Interviewer: We start with a nanobody against a lasso peptide biosynthesis PqqD family chaperone from an Anaerolineae bacterium.

The target: MLSENTIVVAGKEQIATEMGDDVVILGLKTGAYYGLSEVGASIWKSIQQPISISQIREVIMDEYEIDADQCTQDILELLERLTAEGLVDVQNNEAGA

The starting design: EVQLQESGGGLVQAGGSLRLSCAASGSILSDYIVGWYRQAPGKQREVVAVIFPNGRTYYVDSVKGRFTISRDNAKNTVYLQMNSLKPEDTAVYYCNVLGYGDEFYEEWGKGTLVTVSS

Co-folded model of the target and the binder:
Amino acid sequence: MLSENTIVVAGKEQIATEMGDDVVILGLKTGAYYGLSEVGASIWKSIQQPISISQIREVIMDEYEIDADQCTQDILELLERLTAEGLVDVQNNEAGA
Amino acid sequence: EVQLQESGGGLVQAGGSLRLSCAASGSILSDYIVGWYRQAPGKQREVVAVIFPNGRTYYVDSVKGRFTISRDNAKNTVYLQMNSLKPEDTAVYYCNVLGYGDEFYEEWGKGTLVTVSS
């Protein structure tokens, strides 16, 4: 499960490119394209290096006027979808069991 | 709206070559991501090669060094040169484009059959 301390990074089995203001991702496992705009594109750009969910929220809230709870929900929903499609790697960096 | 027509498929012996063409109507392919996909019987469709607007290319590992994707903007056509063909390359090959503007849209060709005999 994803939490605020969870570290995520864009997976290696994809190629992403900017098309206008949007990000287009080619998933190499499926051959499918995924389009992201506005907040979704900014989330994708922030995960090109390992980053925590709370850090992503800070980046997005610096760029957009959005409620913190809504921002967190939007981040979680997108990352869960992208992880299910194999486009995001979740690094399990929880402190001690 | 883009309409796509593949050609160049057929029967070829292993080790042979074919060139597939994907001609587009109505739009200039230079601004689109153009891909070749293939689907063998009983398998999922897979990406084979892609060419991006900036000229970057991608090839699935099984075809690297044997297949080349290229674009002729004057003819609004994308090609897949397939050399050193193997029986496992047998499939229906589809051309695909992804366009952009206010929203992303995707168009597929109807496919062309490539059969490689041993």
């Amino acid at each position: 499960m994803l939490s605020e301390n969870t570290i995520v990074v864009a997976g290696k089995e994809q190629i992403a490119t900017e098309m206008g203001d949007d990000v287009v991702i080619l998933g190499l496992k499926t051959g499918a394209y995924y389009g992201l705009s506005e907040v979704g594109a900014s989330i994708w750009k922030s995960i090109q290096q390992p980053i925590s969910i709370s850090q992503i929220r800070e980046v997005i809230m610096d760029e957009y006027e959005i409620d913190a709870d809504q921002c967190t929900q939007d981040i979680l929903e997108l990352l869960e979808r992208l992880t299910a499609e194999g486009l995001v790697d979740v690094q399990n960096n929880e402190a001690g069991a | 709206e883009v309409q796509l027509q593949e050609s160049g498929g057929g029967l070829v012996q292993a080790g042979g070559s074919l060139r597939l063409s994907c001609a587009a109507s109505g739009s200039i392919l230079s601004d689109y991501i153009v891909g070749w996909y293939r689907q063998a019987p009983g398998k999922q469709r897979e990406v084979v090669a892609v060419i991006f607007p900036n000229g970057r290319t991608y090839y699935v590992d099984s075809v690297k060094g044997r297949f080349t994707i290229s674009r002729d903007n004057a003819k609004n056509t994308v090609y897949l040169q397939m050399n050193s063909l193997k029986p496992e390359d047998t499939a229906v090959y589809y051309c695909n484009v992804l366009g952009y503007g206010d929203e992303f849209y995707e168009e597929w060709g109807k496919g062309t059959l490539v059969t490689v005999s041993s």

How does it sit?

Designer: Every structure and outcome here is a computer prediction, with nothing measured in a lab. Numbering runs sequentially along each chain, with no antibody scheme. The binder lies against the target's strands. Its CDR1 Ile33 meets target Met19 and Tyr33, while CDR2's Val50, Phe52 and Tyr58 cover target Ile15, Thr17, Leu26 and Leu28. CDR3's Leu98, Tyr100 and Phe104 reach target Met19, Asp22, Val24, Tyr33 and Gly35. Framework Tyr37 and Val47 rest on target Gly31, with Tyr37 hydrogen-bonding to its backbone. This is our reference, which any better mutant replaces.

Interviewer: Is Phe52Trp with Asn96Asp expected to enhance or reduce affinity?

Designer: It is expected to reduce it sharply. Phe52 lies against target Ile15 and Thr17, and Asn96 grazes target Tyr33, but the mutant cannot be placed reliably. A larger ring may fit poorly, or the new charge may be unwelcome.

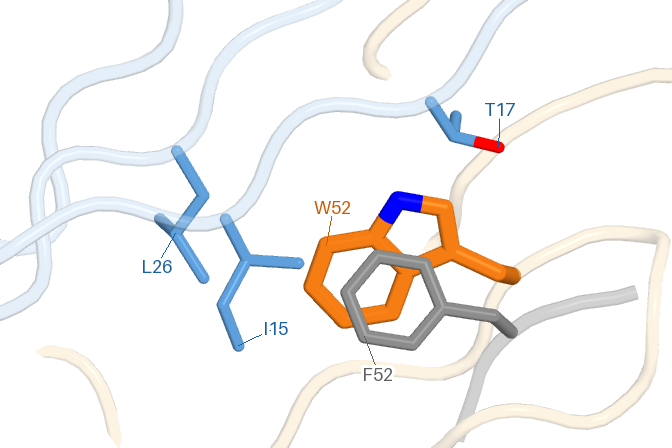
Phe52Trp beside target Ile15, Thr17 and Leu26, with the old side chain gray, the new one orange and target residues blue. These views use one predicted model apiece and draw its polar contacts as dashes; the text goes by what most predictions agree on, which may be fewer bonds.

Interviewer: If we introduce Leu98Met and Phe104Gly, should the binder improve?

Designer: No, expect a decline. Leu98 contacts target Val24 and Tyr33, and Phe104 covers target Asp22, Val24 and Gly35. Glycine removes that ring and methionine is more flexible than leucine, either of which could explain the mutant's uncertain pose.

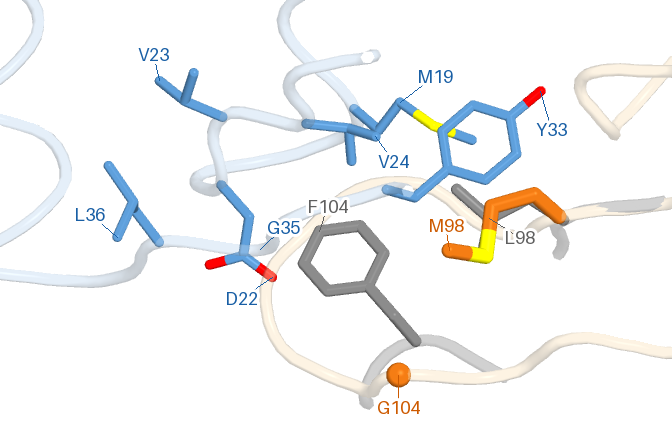
Phe104Gly and Leu98Met overlaid on the reference pose, near target Met19, Asp22, Val24, Tyr33 and Gly35.

Interviewer: How do Ile33Ala and Glu106Asp affect the bound state?

Designer: It is predicted to be strongly destabilised, with no dependable pose. Alanine would give up much of Ile33's hydrophobic cover of target Met19 and Tyr33. Glu106 only brushes target Tyr33, so I suspect the alanine, without proof.

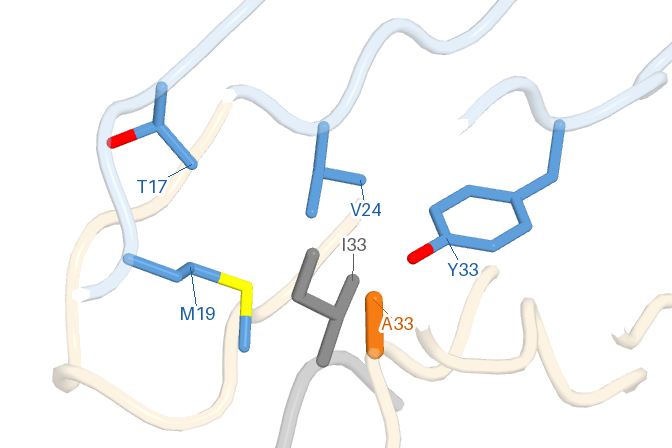
Ile33Ala with target Thr17, Met19, Val24 and Tyr33.

Interviewer: After Val50Pro and Phe104Ser, how does binding compare with the reference?

Designer: It is predicted to be far worse, and the placement is unclear. Val50 sits against target Leu26, and proline could distort the binder's strand there. Serine, meanwhile, puts a small polar group where Phe104 covers target Val24 and Gly35.

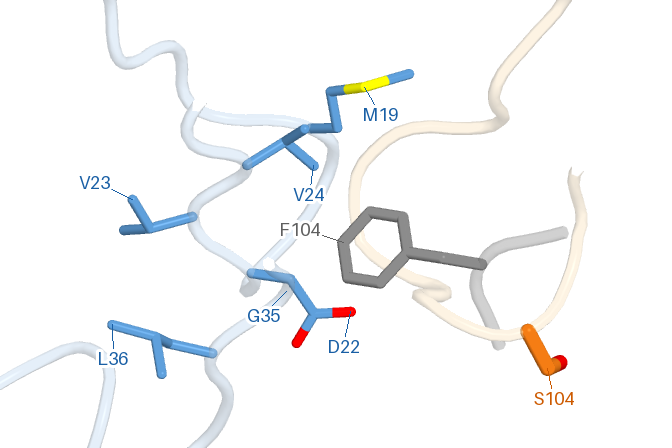
Phe104Ser overlaid on the reference pose, near target Asp22, Val24 and Gly35.

Interviewer: Would Ile33Tyr with Tyr58Val raise or lower affinity?

Designer: It is expected to lower it greatly, leaving no trustworthy pose. Tyrosine may crowd the space Ile33 fills beside target Met19 and Tyr33, while valine may fall short of target Ile15 and Leu28, which Tyr58 reaches.

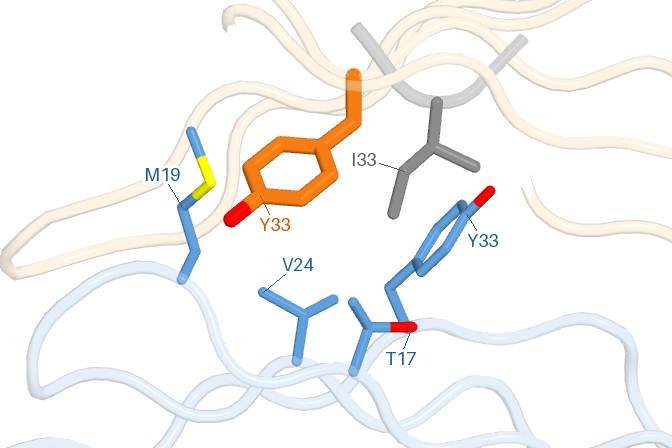
Ile33Tyr beside target Thr17, Met19, Val24 and Tyr33.

Interviewer: Should we expect an improvement from Phe52Leu and Leu98Ile?

Designer: No, expect a steep decline, with the pose unresolved. Both stay hydrophobic, so shape may be the issue. Leucine lacks Phe52's flat face for target Ile15 and Thr17, and isoleucine branches earlier than Leu98 beside target Val24 and Tyr33.

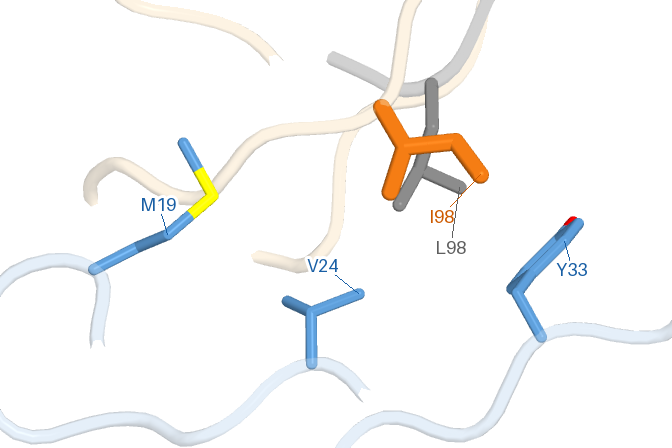
Leu98Ile with target Met19, Val24 and Tyr33.

Interviewer: What do Pro53Val and Glu106Leu do to the bound state?

Designer: It is predicted to be stabilised. Leu106 settles against target Tyr33, which glutamate only grazed, and a nonpolar side chain plausibly suits that ring better. Val53 brushes target Met19, where proline had no steady contact. Binder Tyr100 also gains a hydrogen bond to target Asp22. I cannot divide the credit, and both mutations enter the reference.

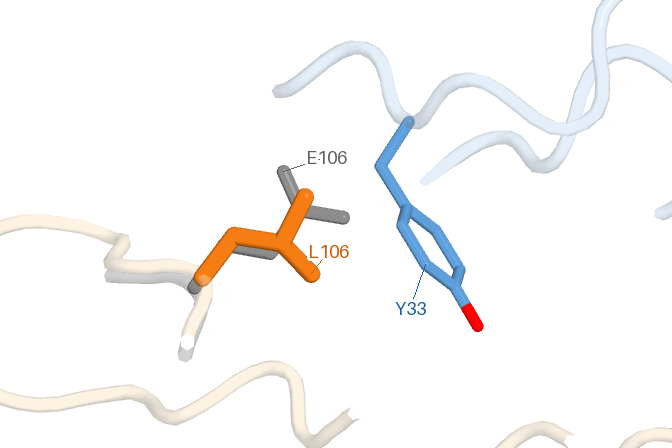
Glu106Leu beside target Tyr33.

Interviewer: With Asp31Arg and Leu98Val added, how does it bind against that reference?

Designer: It is predicted to bind better, so both are kept. In CDR1, Arg31 lightly touches target Met19, whereas aspartate made no lasting contact. Val98 retains leucine's contact with target Tyr33. Binder Ile33 gains target Val24, and Tyr100 gains Val24 and Gly35. Against that, Tyr100 loses its hydrogen bond to Asp22, Phe104 leaves Val24, and Leu106 leaves target Tyr33. The smaller valine may let its neighbours repack, or positive charge may suit this acidic target.

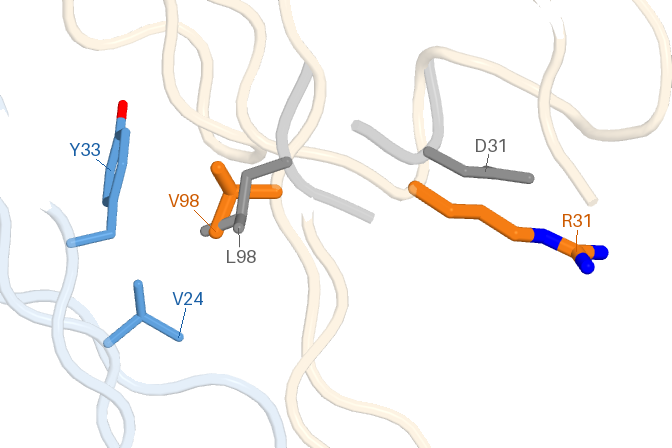
Leu98Val and Asp31Arg, with target Val24 and Tyr33.

Interviewer: Is Arg56Phe with Phe104Leu likely to enhance or reduce affinity?

Designer: It is expected to do neither, so the reference stands. In CDR2, Phe56 meets target Ile15 just as arginine does. Leu104 keeps target Tyr33 but gives up Gly35, and binder Tyr100 slips off target Met19. The remaining hydrophobic contact seems sufficient.

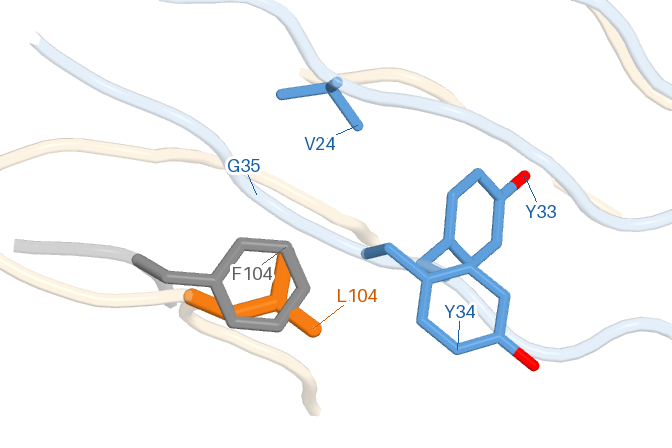
Phe104Leu near target Val24, Tyr33, Tyr34 and Gly35.

Interviewer: If we introduce Tyr100Phe and Asp102Gly, should the binder improve?

Designer: No, expect a large decline, with no reliable placement. In the reference, Tyr100 spans target Met19, Asp22, Val24, Gly35, Leu36 and Ser37, hydrogen-bonding to Ser37. Phenylalanine lacks its hydroxyl. Asp102 has no steady target contact, but glycine could loosen CDR3. This mutant alone cannot separate those effects.

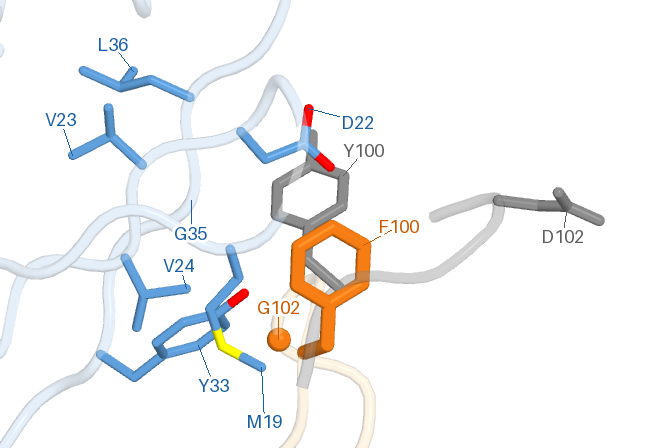
Tyr100Phe and Asp102Gly, with target Met19, Asp22, Val24, Gly35 and Leu36.

Interviewer: How would you characterise the impact of Gly101Ser and Glu103Val on the bound state?

Designer: It is heavily destabilised in the prediction. Serine loses Gly101's faint touch on target Asp22, position 103 stays clear of the target, and binder Tyr100 loses target Leu36. These small changes hardly explain the drop, though the loop's shape may be disturbed.

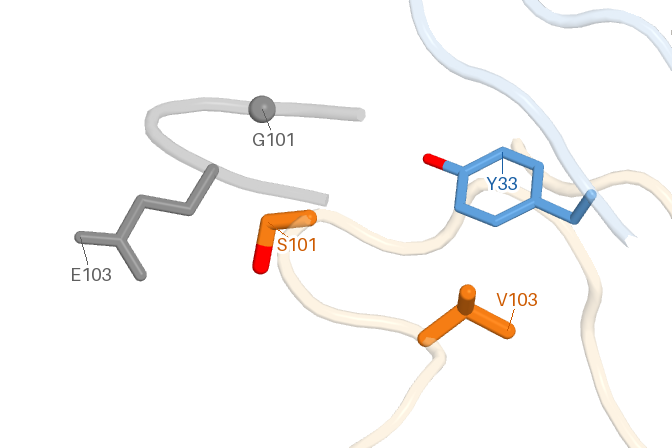
Gly101Ser and Glu103Val with target Tyr33, the reference binder overlaid on the mutant's pose.

Interviewer: Following Arg56Phe and Tyr100Phe, how does binding compare?

Designer: It is predicted to be comparable, and the reference stays. Position 56 still contacts target Ile15. Phe100 loses target Ser37, hydrogen bond included, but keeps the ring's other partners. The hydroxyl looks dispensable, which casts suspicion on Asp102Gly in the earlier pairing.

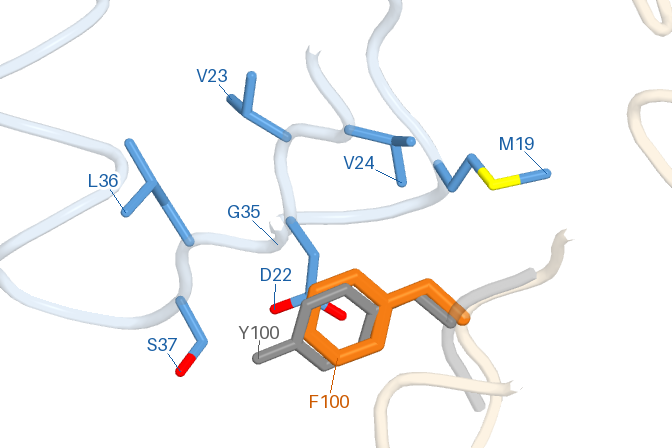
Tyr100Phe among target Met19, Asp22, Val24, Gly35, Leu36 and Ser37.

Interviewer: Would Tyr100Phe with Phe104Leu strengthen or weaken binding?

Designer: Neither is expected, so they are not carried forward. Phe100 loses target Met19 and the hydrogen bond, yet still lies across Asp22, Val24, Gly35, Leu36 and Ser37. Leu104 again holds target Tyr33 without Gly35. Nonpolar contact appears to do most of the work.

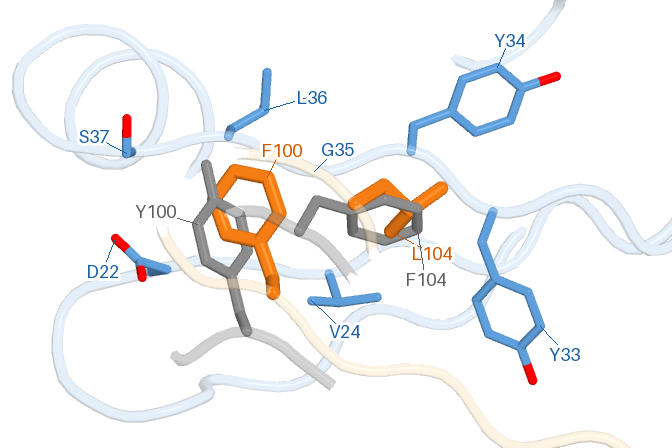
Tyr100Phe and Phe104Leu, with target Asp22, Val24, Tyr33, Gly35, Leu36 and Ser37.

Interviewer: Should Tyr100Phe with Asp102Arg improve the binder?

Designer: No, expect a severe decline. Phe100 retains only target Val24 and Gly35, and Arg102, like aspartate, makes no steady contact. Since Phe100 is tolerated in other pairings, I infer that Asp102 helps hold the loop in position.

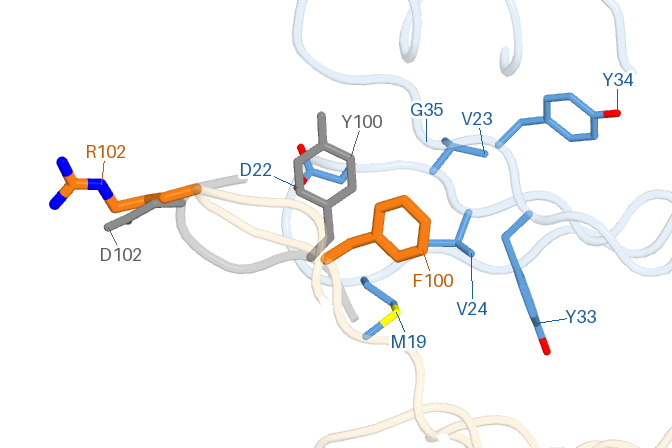
Tyr100Phe and Asp102Arg, with target Met19, Asp22, Val24, Tyr33 and Gly35.

Interviewer: What happens to the bound state with Phe52Asn and Phe104Gln?

Designer: It is predicted to be greatly destabilised, and no convincing pose emerges. Polar amides replace the rings covering target Ile15 and Thr17 on one side and Tyr33 and Gly35 on the other. Amides are costly to bury without hydrogen-bond partners, which may be the trouble.

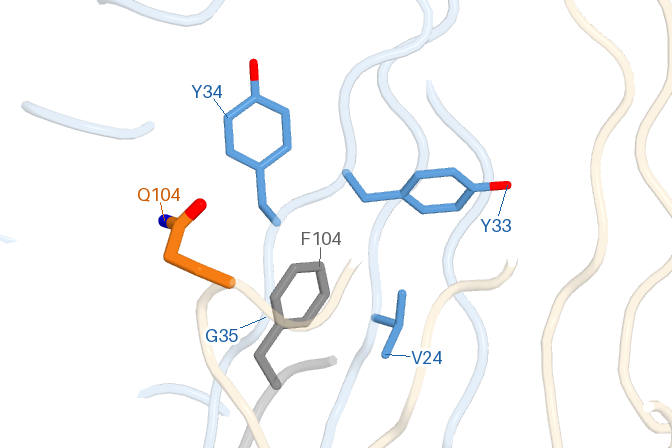
Phe104Gln overlaid on the reference pose, near target Val24, Tyr33, Tyr34 and Gly35.

Interviewer: After Arg31Gly and Ile33Phe, how does the binder compare?

Designer: It is predicted to bind far worse, with its position in doubt. Glycine removes Arg31's light touch on target Met19 and may loosen CDR1. Phenylalanine may be too bulky where Ile33 fits against target Val24 and Tyr33.

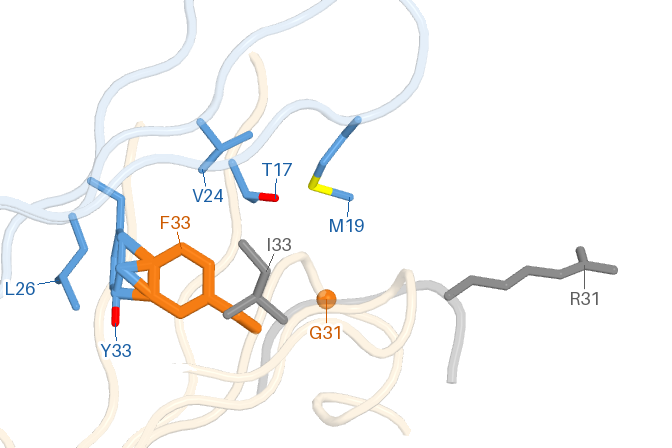
Ile33Phe and Arg31Gly, with target Thr17, Met19, Val24, Leu26 and Tyr33.

Interviewer: Which design is best overall?

Designer: The one carrying Asp31Arg, Pro53Val, Leu98Val and Glu106Leu. It is predicted to bind far better than the start, with moderate confidence in its interface.

Its sequence: EVQLQESGGGLVQAGGSLRLSCAASGSILSRYIVGWYRQAPGKQREVVAVIFVNGRTYYVDSVKGRFTISRDNAKNTVYLQMNSLKPEDTAVYYCNVVGYGDEFYLEWGKGTLVTVSS

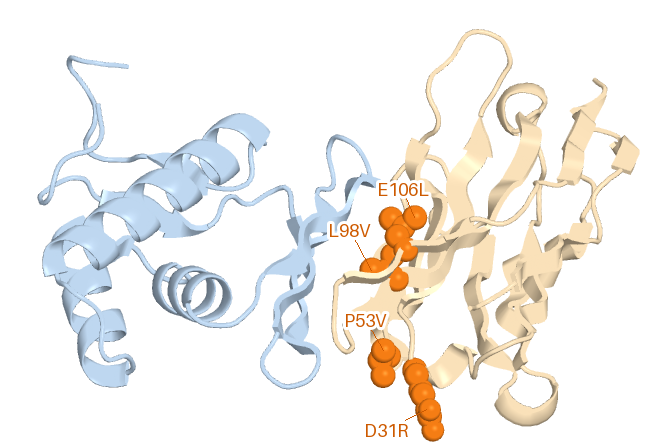
The final complex, with the target pale blue, the binder pale orange and side chains that differ from the start as orange spheres.

Interviewer: What does this target want from a binder?

Designer: The predictions favor well-fitted hydrophobic cover of its strands. That means an aromatic ring at binder position 100 across target Val24, Gly35 and Leu36, with the hydroxyl optional. Against target Tyr33, they favor binder Ile33, Val98, and phenylalanine or leucine at 104. Binder Phe52 and Tyr58 cover the area around target Ile15, where position 56 accepts arginine or phenylalanine. Val50 on target Leu26, and Tyr37 and Val47 on target Gly31, complete the interface.

Because the mutations come in pairs, individual blame is tentative. Still, the predictions argue against replacing binder Phe52, shrinking or enlarging Ile33, or putting glycine or polar residues at 104. They also favor leaving binder Gly101, Asp102 and Glu103 alone, since residues with little target contact may still position those that carry the interface.